The target was a tetratricopeptide-like helical domain superfamily protein from Helianthus annuus.

Target sequence: MLLIYLVLSTYSNVSSYRSMFEKDTNLNDGMNLFHEMSHRRPLPSVVKFNQLLTAVTKMKHFSSSLDLFNQMCSLGLPVNEYSMSIAIKCCCQLYRTKDGFALLGCCFRRAIAPDVYIFSALLDGLVIDP

Starting minibinder sequence: DNFGFLEKRLSKIKTLEGQLKYLKKMDKALEMIIDIIEKSGEYSKDLINELKEYRTGTKKRIKEVEAKL

A model of the two together, with the target as the first chain:
């Protein structure tokens, strides 16, 4: 329950981004926004990057959201447990549950404490995997 | 609760055979996740106990479905 405010704030912001990100052309705008954000100095907060990941994920563009997350990691952009949970959810929706478990290993290497939401996402992925 | 998505998916499966397949996948998934958490050495005892209780319930459901087949 402690993250309810952040989740609700994220959904509210995602709704604004969703009206901007409808259909296929909206995905390209999301990718362009990511590149613009990643080049700002000072960098936007992890909350802003997570809002973008959530918006792309809500559009069901799971592969693109996972690519954005991977870029965040490789470019040294801020990531936290919420970023990880989004990425793991995307892996599971793509039936790539092994990659979801690799991200769990990444949590441990980064000293990011996995929580019940990460494990619930992994359970769901394992159950739906053909 | 924390496992609501799993319960919702199970409730949509119409056949006992499909339910059994899903429940067996759930049991294996819980086993794997519990093992990973226990081996990590960095875990909440409340979390691990909740997962173990859910697994025990899953095993009971498997037996119930098998009895109906």
């Amino acid at each position: 329950m402690l993250l309810i405010y952040l989740v609700l704030s994220t959904y509210s912001n995602v709704s604004s981004y969703r009206s901007m990100f409808e259909k296929d052309t909206n995905l390209n705008d999301g990718m362009n926004l990511f590149h613009e954000m990643s080049h700002r100095r000072p960098l936007p907060s992890v909350v802003k990057f997570n809002q973008l990941l959530t918006a792309v994920t809500k559009m069901k563009h799971f592969s693109s959201s996972l690519d954005l997350f991977n870029q965040m990691c490789s470019l040294g952009l801020p990531v936290n447990e919420y970023s990880m949970s989004i990425a793991i959810k995307c892996c599971c929706q793509l039936y790539r549950t092994k990659d979801g478990f690799a991200l769990l290993g990444c949590c441990f290497r980064r000293a990011i404490a996995p929580d019940v939401y990460i494990f619930s996402a992994l359970l769901d992925g394992l159950v739906i995997d053909p | 609760d924390n496992f609501g998505f799993l319960e919702k998916r199970l409730s949509k499966i119409k056949t006992l055979e499909g339910q059994l397949k899903y429940l067996k996948k759930m049991d294996k998934a819980l086993e794997m996740i519990i093992d990973i958490i226990e081996k990590s050495g960095e875990y909440s005892k409340d979390l691990i106990n909740e997962l173990k209780e859910y697994r025990t319930g899953t095993k009971k459901r498997i037996k119930e479905v098998e009895a109906k087949l």

All structures and binding effects were predictions from modelled interfaces, not measurements.

## Trial 1

The binder substitutions were Arg9Asn (helix 1) and Met26Phe (helix 2). Arg9 had formed a salt bridge with target Asp124 and touched Ile128, while Met26 grazed target Val127. Next to the starting design, the current lead, the variant was predicted to bind worse. It could not be placed reliably, leaving the cause open.

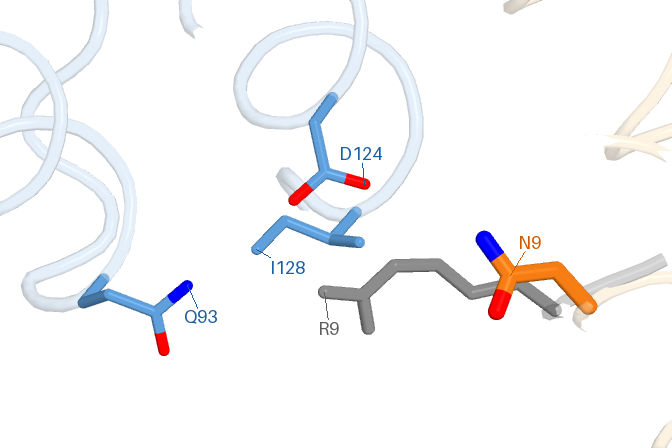
Arg9Asn overlaid on the earlier pose near target Gln93, Asp124 and Ile128, with the old side chain gray, the new one orange and target residues blue. Each close-up shows one of several predicted models, with close polar atoms joined by dashes; only those that persist from model to model count as bonds in the text.

## Trial 2

Asn2Leu was paired with Tyr22Met. Asn2, in the binder's N-terminal loop, had touched target Val116 and made a backbone hydrogen bond to Ser120; Tyr22, in helix 2, lay against target Val127. Predicted binding deteriorated versus the current lead. With no dependable pose, neither substitution could be singled out.

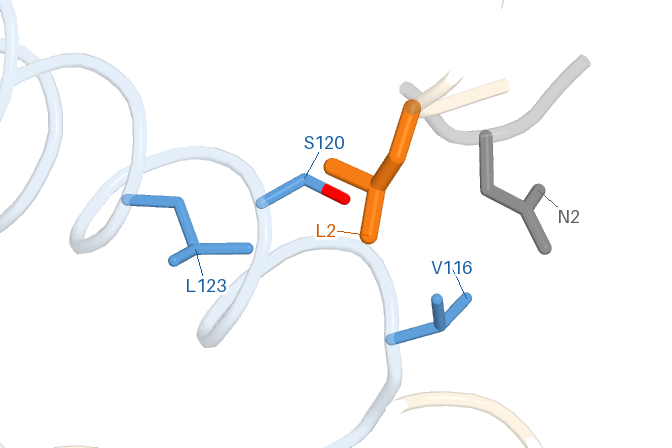
Asn2Leu overlaid on the earlier pose near target Val116, Ser120 and Leu123.

## Trial 3

Asn2Tyr accompanied Leu47Tyr, in helix 3. Both original residues had touched target Val116, and Leu47 also met Phe119. The variant showed a predicted loss of affinity. Its placement was uncertain, so crowding by the larger rings remained conjecture.

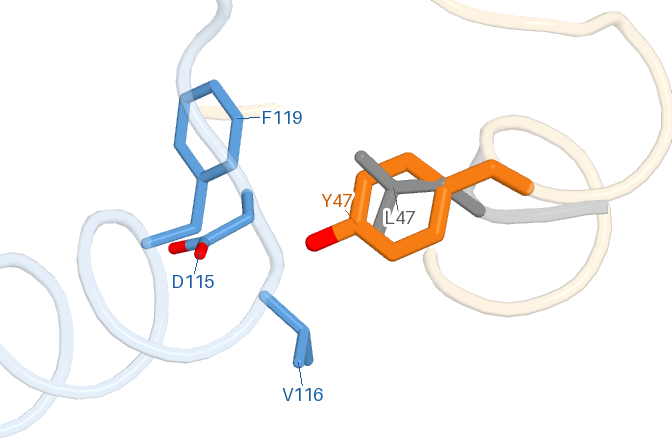
Leu47Tyr overlaid on the earlier pose near target Asp115, Val116 and Phe119.

## Trial 4

Asn2Glu, Leu47Met and Leu51Met altered the binder's contacts around target Val116, Phe119 and Ser120, along with a helix 3 residue, Leu51, that had no consistent partner. Next to the current lead, the variant was predicted to bind less well. No trustworthy pose emerged to explain why.

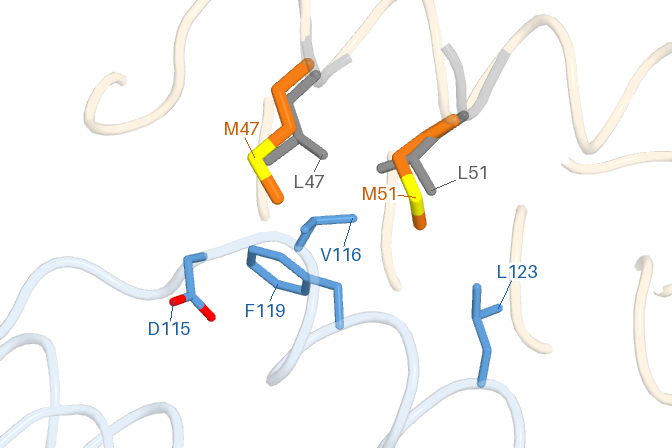
Leu47Met and Leu51Met overlaid on the earlier pose near target Asp115, Val116, Phe119 and Leu123.

## Trial 5

Met26Tyr alone replaced the side chain that grazed target Val127. Predicted binding declined versus the current lead, and the pose was unreliable. Together with Phe26 in trial 1, this suggested that a rigid aromatic ring fitted poorly here.

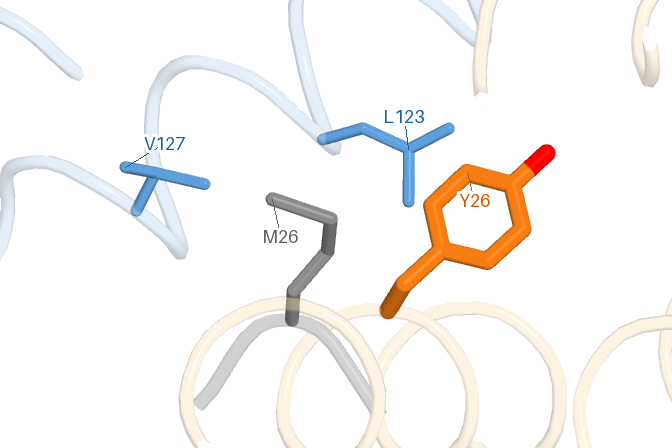
Met26Tyr near target Leu123 and Val127.

## Trial 6

Phe3Val changed a helix 1 residue that rested on target Leu123. The result was a predicted affinity loss. The variant's position was unresolved, but valine may have been too short to cover that leucine.

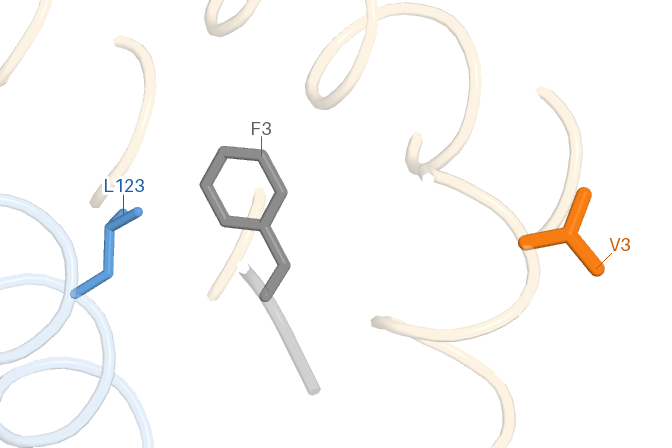
Phe3Val overlaid on the earlier pose near target Leu123.

## Trial 7

Phe5Tyr, Ile33Met and Leu51Ile were combined. Phe5, in helix 1, had brushed target Asp124, and Leu51 lacked a regular partner. Ile33, in helix 2, sat among target Phe101, Phe119, Leu122, Leu123 and Leu126. The variant was predicted to bind worse than the current lead. No clear pose formed; disturbing the central Ile33 was a plausible but untested cause.

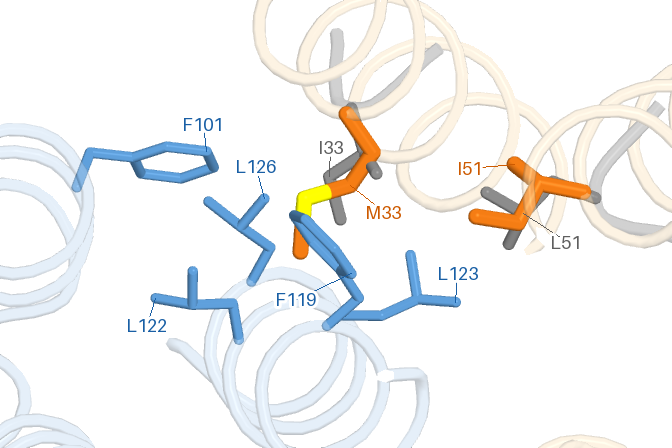
Ile33Met and Leu51Ile with target Phe101, Phe119, Leu122, Leu123 and Leu126.

## Trial 8

The substitutions were Asn2Pro, Phe5Arg and Met32Arg. Asn2 had contacted target Val116 and Ser120, Phe5 had skimmed Asp124, and Met32, in helix 2, had leaned on Phe101. Predicted binding improved greatly, and the variant became the current lead.

Pro2 kept the Val116 contact and the backbone hydrogen bond to Ser120, and also reached target Tyr117. Arg32 lay against target Leu126, while Arg5 sat near the similarly charged target Lys89, normally an unfavorable arrangement. Proline may have stiffened the start of helix 1, but the contacts did not explain so large a gain.

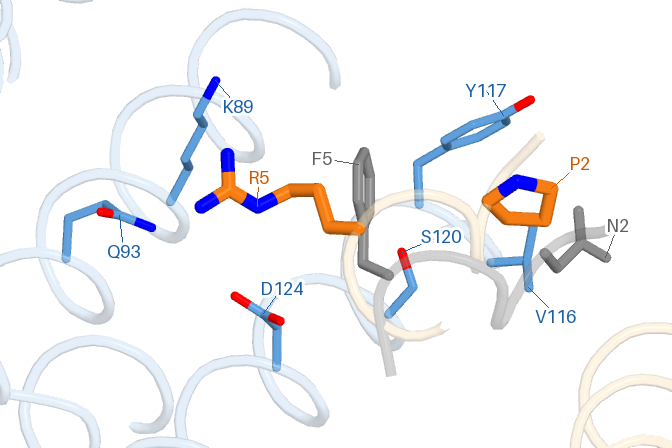
Asn2Pro and Phe5Arg with target Lys89, Gln93, Val116, Tyr117, Ser120 and Asp124.

## Trial 9

Met26Lys was paired with Glu42Met. Met26 now rested on target Val127, whereas Glu42, in the loop after helix 2, had no lasting contact. The variant gave a predicted affinity gain, and both substitutions were carried forward. Lys26 lightly touched target Leu123 and Val127, and Met42 settled against target Phe108 and Ala111. Methionine probably suited this nonpolar patch better than a carboxylate, although its effect was not isolated.

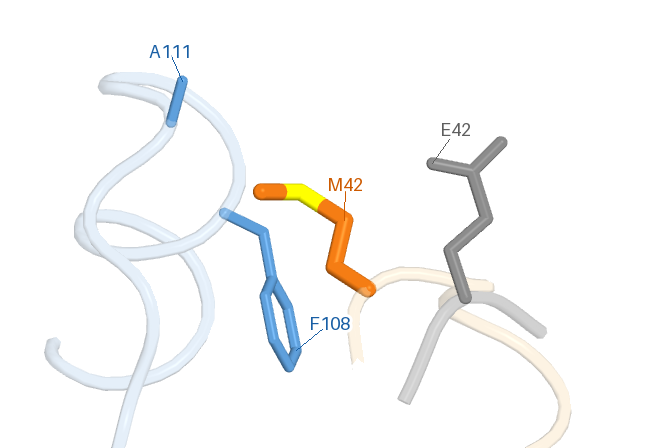
Glu42Met near target Phe108 and Ala111.

## Trial 10

Arg9His replaced the residue that formed a salt bridge with target Asp124 and touched Ile128. Next to the current lead, the variant was predicted to bind better, and it became the new lead. His9 gave up the salt bridge but stayed against Ile128, which binder Leu6 now also reached. The compact ring may have allowed closer packing, and binder Arg5 paired with Asp124 in models of this design, perhaps compensating for the lost charge.

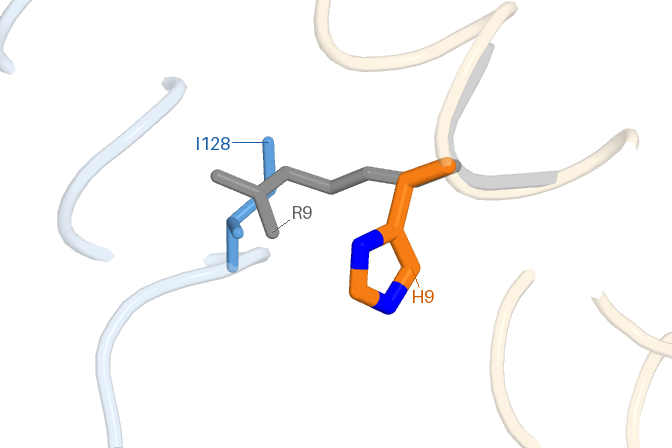
Arg9His near target Ile128, with the old binder overlaid on the new pose.

## Trial 11

Leu6Ser changed a helix 1 residue nestled against target Leu123, Val127 and Ile128. Predicted binding deteriorated sharply versus the current lead. Ser6 only grazed target Asp124, although binder Phe3 picked up Ser120. The small polar side chain probably left the hydrophobic patch uncovered.

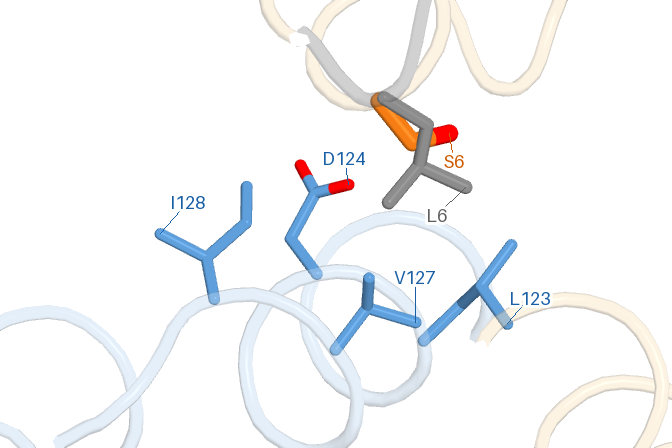
Leu6Ser near target Leu123, Asp124, Val127 and Ile128.

## Trial 12

Pro2Lys replaced the residue whose backbone hydrogen-bonded to target Ser120. The variant showed a predicted affinity loss. Lys2 kept that bond and touched target Val116 and Tyr117. Binder Arg5 and Tyr22 both reached target Ile128, and Arg5 formed a salt bridge with Asp129. These added contacts did not explain the decline, which might have reflected the loss of proline's rigidity.

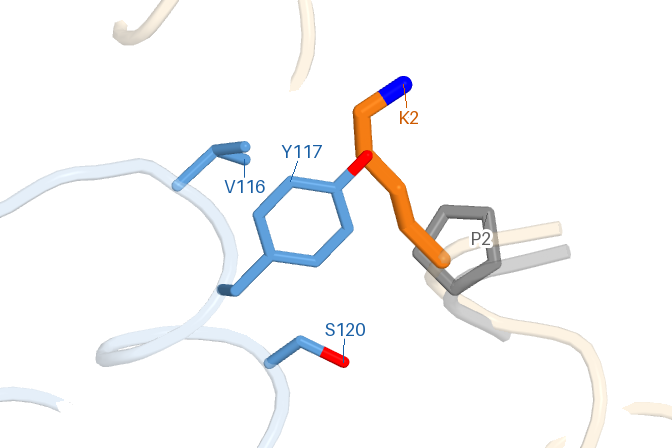
Pro2Lys near target Val116, Tyr117 and Ser120.

## Trial 13

Pro2Met and Phe3Leu altered the residues that engaged target Ser120 and Leu123, respectively. Next to the current lead, the variant was predicted to bind far worse. Met2 touched both target residues but lacked the hydrogen bond, and Leu3 had no consistent partner. Binder His9, Lys26 and Tyr43 also lost contact with target Ile128, Val127 and Ala113, respectively, suggesting that the disturbance spread across the interface.

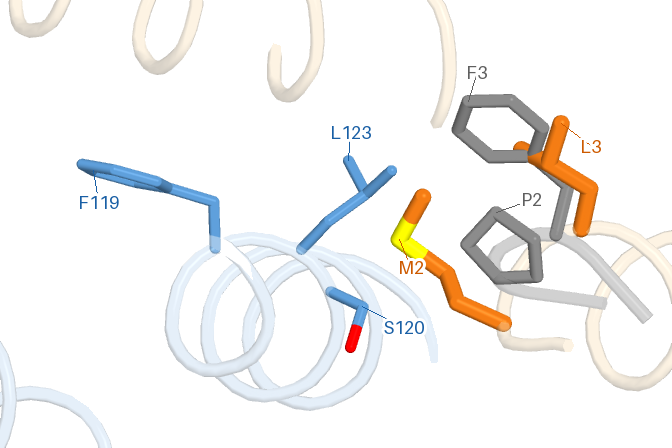
Pro2Met and Phe3Leu with target Phe119, Ser120 and Leu123.

## Trial 14

Lys25Met and Lys26Leu changed neighboring helix 2 residues. Both lysines had lain against target Val127, and Lys25 hydrogen-bonded to its backbone. Predicted binding fell steeply versus the current lead. The binder adopted a different pose, with Met25 disengaged and Leu26 against target Phe119. Methionine could not supply the side-chain hydrogen bond, and the added hydrophobicity may have encouraged the rearrangement.

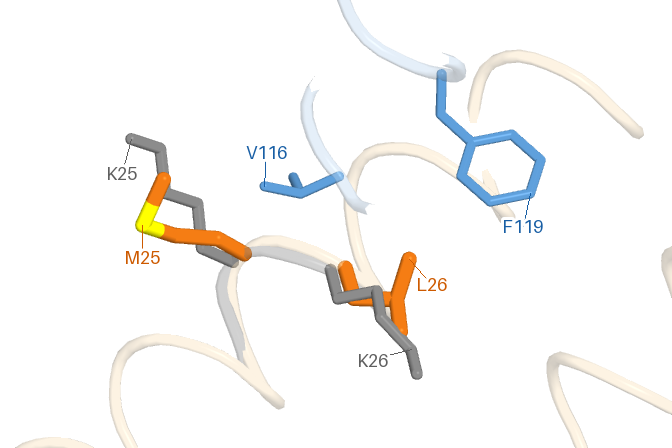
Lys25Met and Lys26Leu with target Val116 and Phe119, the old binder overlaid on the new pose.

## Trial 15

Leu6His was combined with Ala29Val. Leu6 had covered target Leu123, Val127 and Ile128, and Ala29, in helix 2, sat against Leu126. The outcome was a large predicted affinity loss.

His6 kept leucine's partners and hydrogen-bonded to target Asp124, while Val29 additionally touched Leu123 and Val127. Binder Phe3 and Arg5 gained contacts too. However, Lys25 lost its hydrogen bond to target Val127, Ile33 left Leu126, and Tyr43 left Val116. Valine may have wedged helix 2 outward, or histidine may have been too polar for its surroundings.

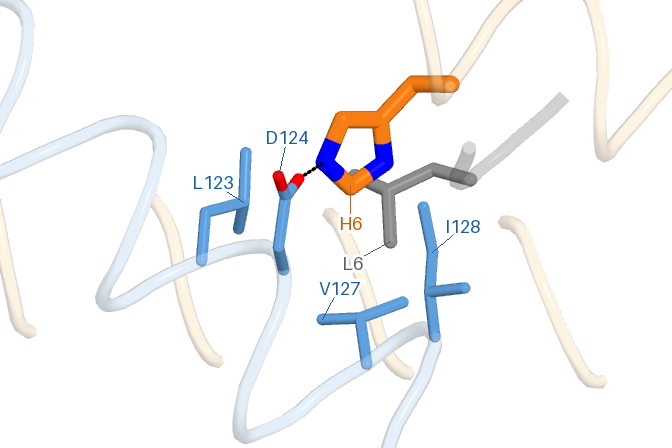
Leu6His near target Leu123, Asp124, Val127 and Ile128.

## Trial 16

Arg32Met restored the starting residue where arginine touched target Phe101 and Leu126. The variant was predicted to bind about as well as the current lead, which was retained. Met32 contacted only Leu126. Either long side chain apparently sufficed, suggesting that the gain in trial 8 came mainly from positions 2 and 5.

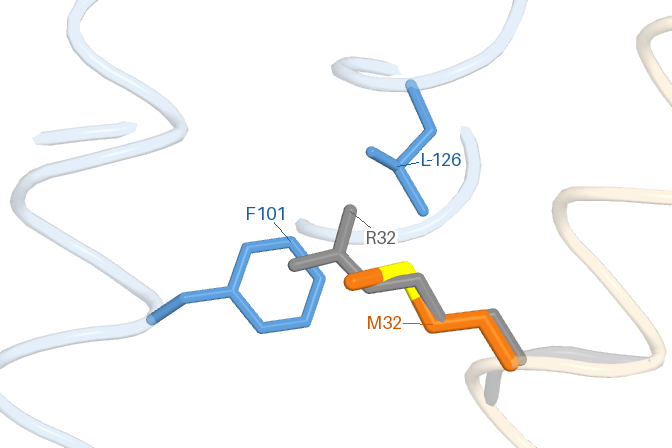
Arg32Met near target Phe101 and Leu126.

## Trial 17

Phe3Ile replaced the ring resting on target Leu123. Predicted binding weakened versus the current lead. Ile3 touched target Ser120 instead, while binder Pro2 lay against Ser120, Ala121 and Asp124 but lost its backbone hydrogen bond. As with valine and leucine earlier, a smaller aliphatic side chain seemed unable to replace phenylalanine.

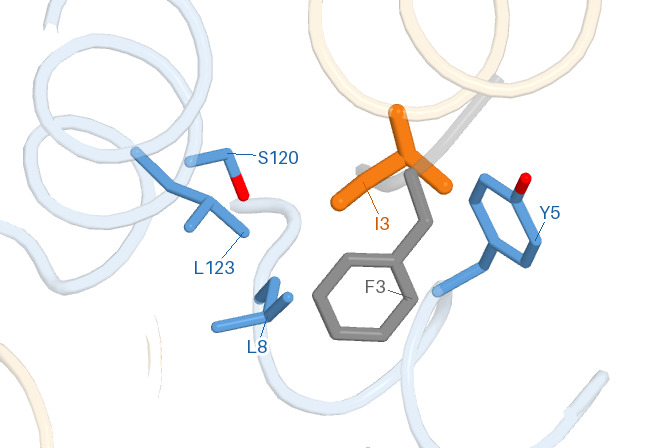
Phe3Ile with target Tyr5, Leu8, Ser120 and Leu123, the old binder overlaid on the new pose.

## Trial 18

Lys25Val and Ile37Trp both lay in helix 2. Lys25 had touched and hydrogen-bonded to target Val127, and Ile37 had met Phe119. The variant showed a large predicted loss of affinity.

Val25 kept the contact without the bond, and Trp37 reached target Leu104, Ile118, Phe119 and Leu122. Binder Phe3 and Arg5 gained contacts, but Arg32, Ile36 and Tyr43 parted from target Phe101, Phe108 and Val116, respectively. Either tryptophan's bulk or the missing hydrogen bond could have been responsible.

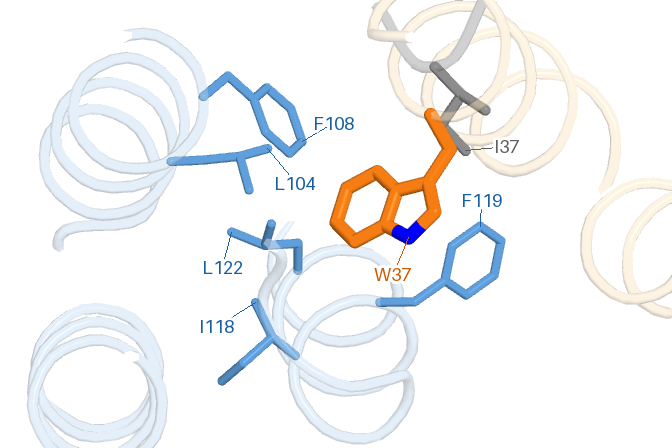
Ile37Trp near target Leu104, Phe108, Ile118, Phe119 and Leu122.

## Trial 19

Arg5Met replaced the residue that lay against target Asp124 and formed a salt bridge with it. Next to the current lead, the variant was predicted to bind worse. Met5 turned to target Ile128, which binder His9 no longer touched, and Leu6 met Asp124. The lost charge pairing was the likely cause.

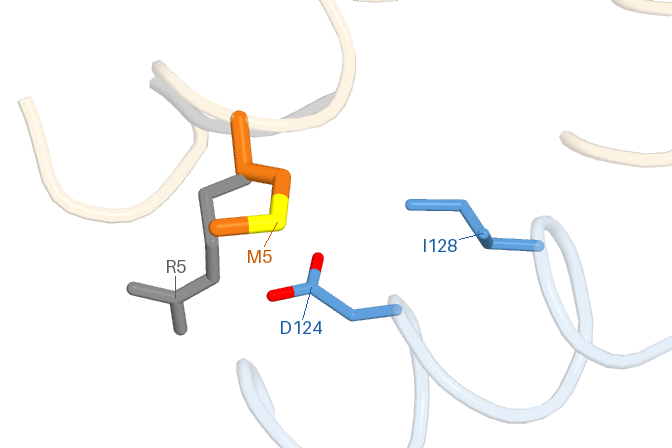
Arg5Met near target Asp124 and Ile128, with the old binder overlaid on the new pose.

## Final design and target preferences

The best design was the lead from trial 10, carrying Asn2Pro, Phe5Arg, Arg9His, Met26Lys, Met32Arg and Glu42Met. Its interface was modelled with confidence, and it was predicted to bind far better than the starting design.

Final sequence: DPFGRLEKHLSKIKTLEGQLKYLKKKDKALERIIDIIEKSGMYSKDLINELKEYRTGTKKRIKEVEAKL

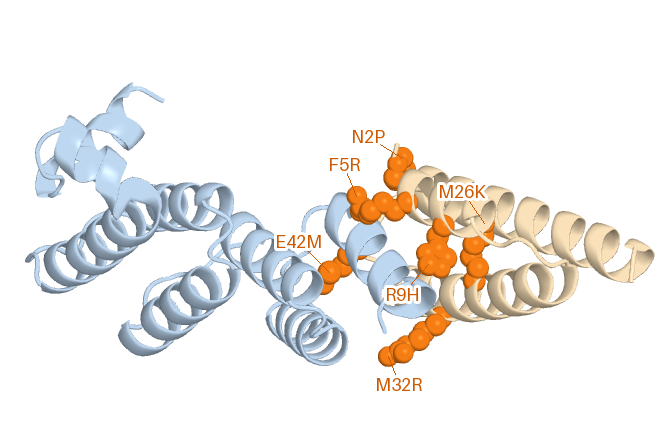
The final complex, with the target pale blue, the binder pale orange and side chains that differ from the start shown as orange spheres.

The predictions favored close hydrophobic coverage of the target's helical surface from Phe101 to Ile128. Single substitutions supported an aromatic Phe3 on target Leu123 and a nonpolar Leu6 on Leu123, Val127 and Ile128. Binder Ala29, Leu30, Ile33, Ile36 and Ile37 covered target Phe101, Phe108, Phe119, Leu123 and Leu126, while Met42 and Tyr43 extended the interface over Phe108 and the adjoining target loop. None of these residues was tested alone.

Around that core, the predictions favored a rigid Pro2 at target Ser120, a positive Arg5 opposite Asp124 and a compact His9 on Ile128. They also favored keeping lysine at binder positions 25 and 26 beside target Val127, although that evidence came from combined substitutions. Position 32 accepted arginine or methionine.

The predictions disfavored smaller side chains at binder position 3, polar ones at 6, aromatic ones at 26 and, less certainly, added bulk at 29 or 37 and hydrophobic replacements for Lys25. Extra contacts did not by themselves improve predicted binding, particularly when established ones were lost.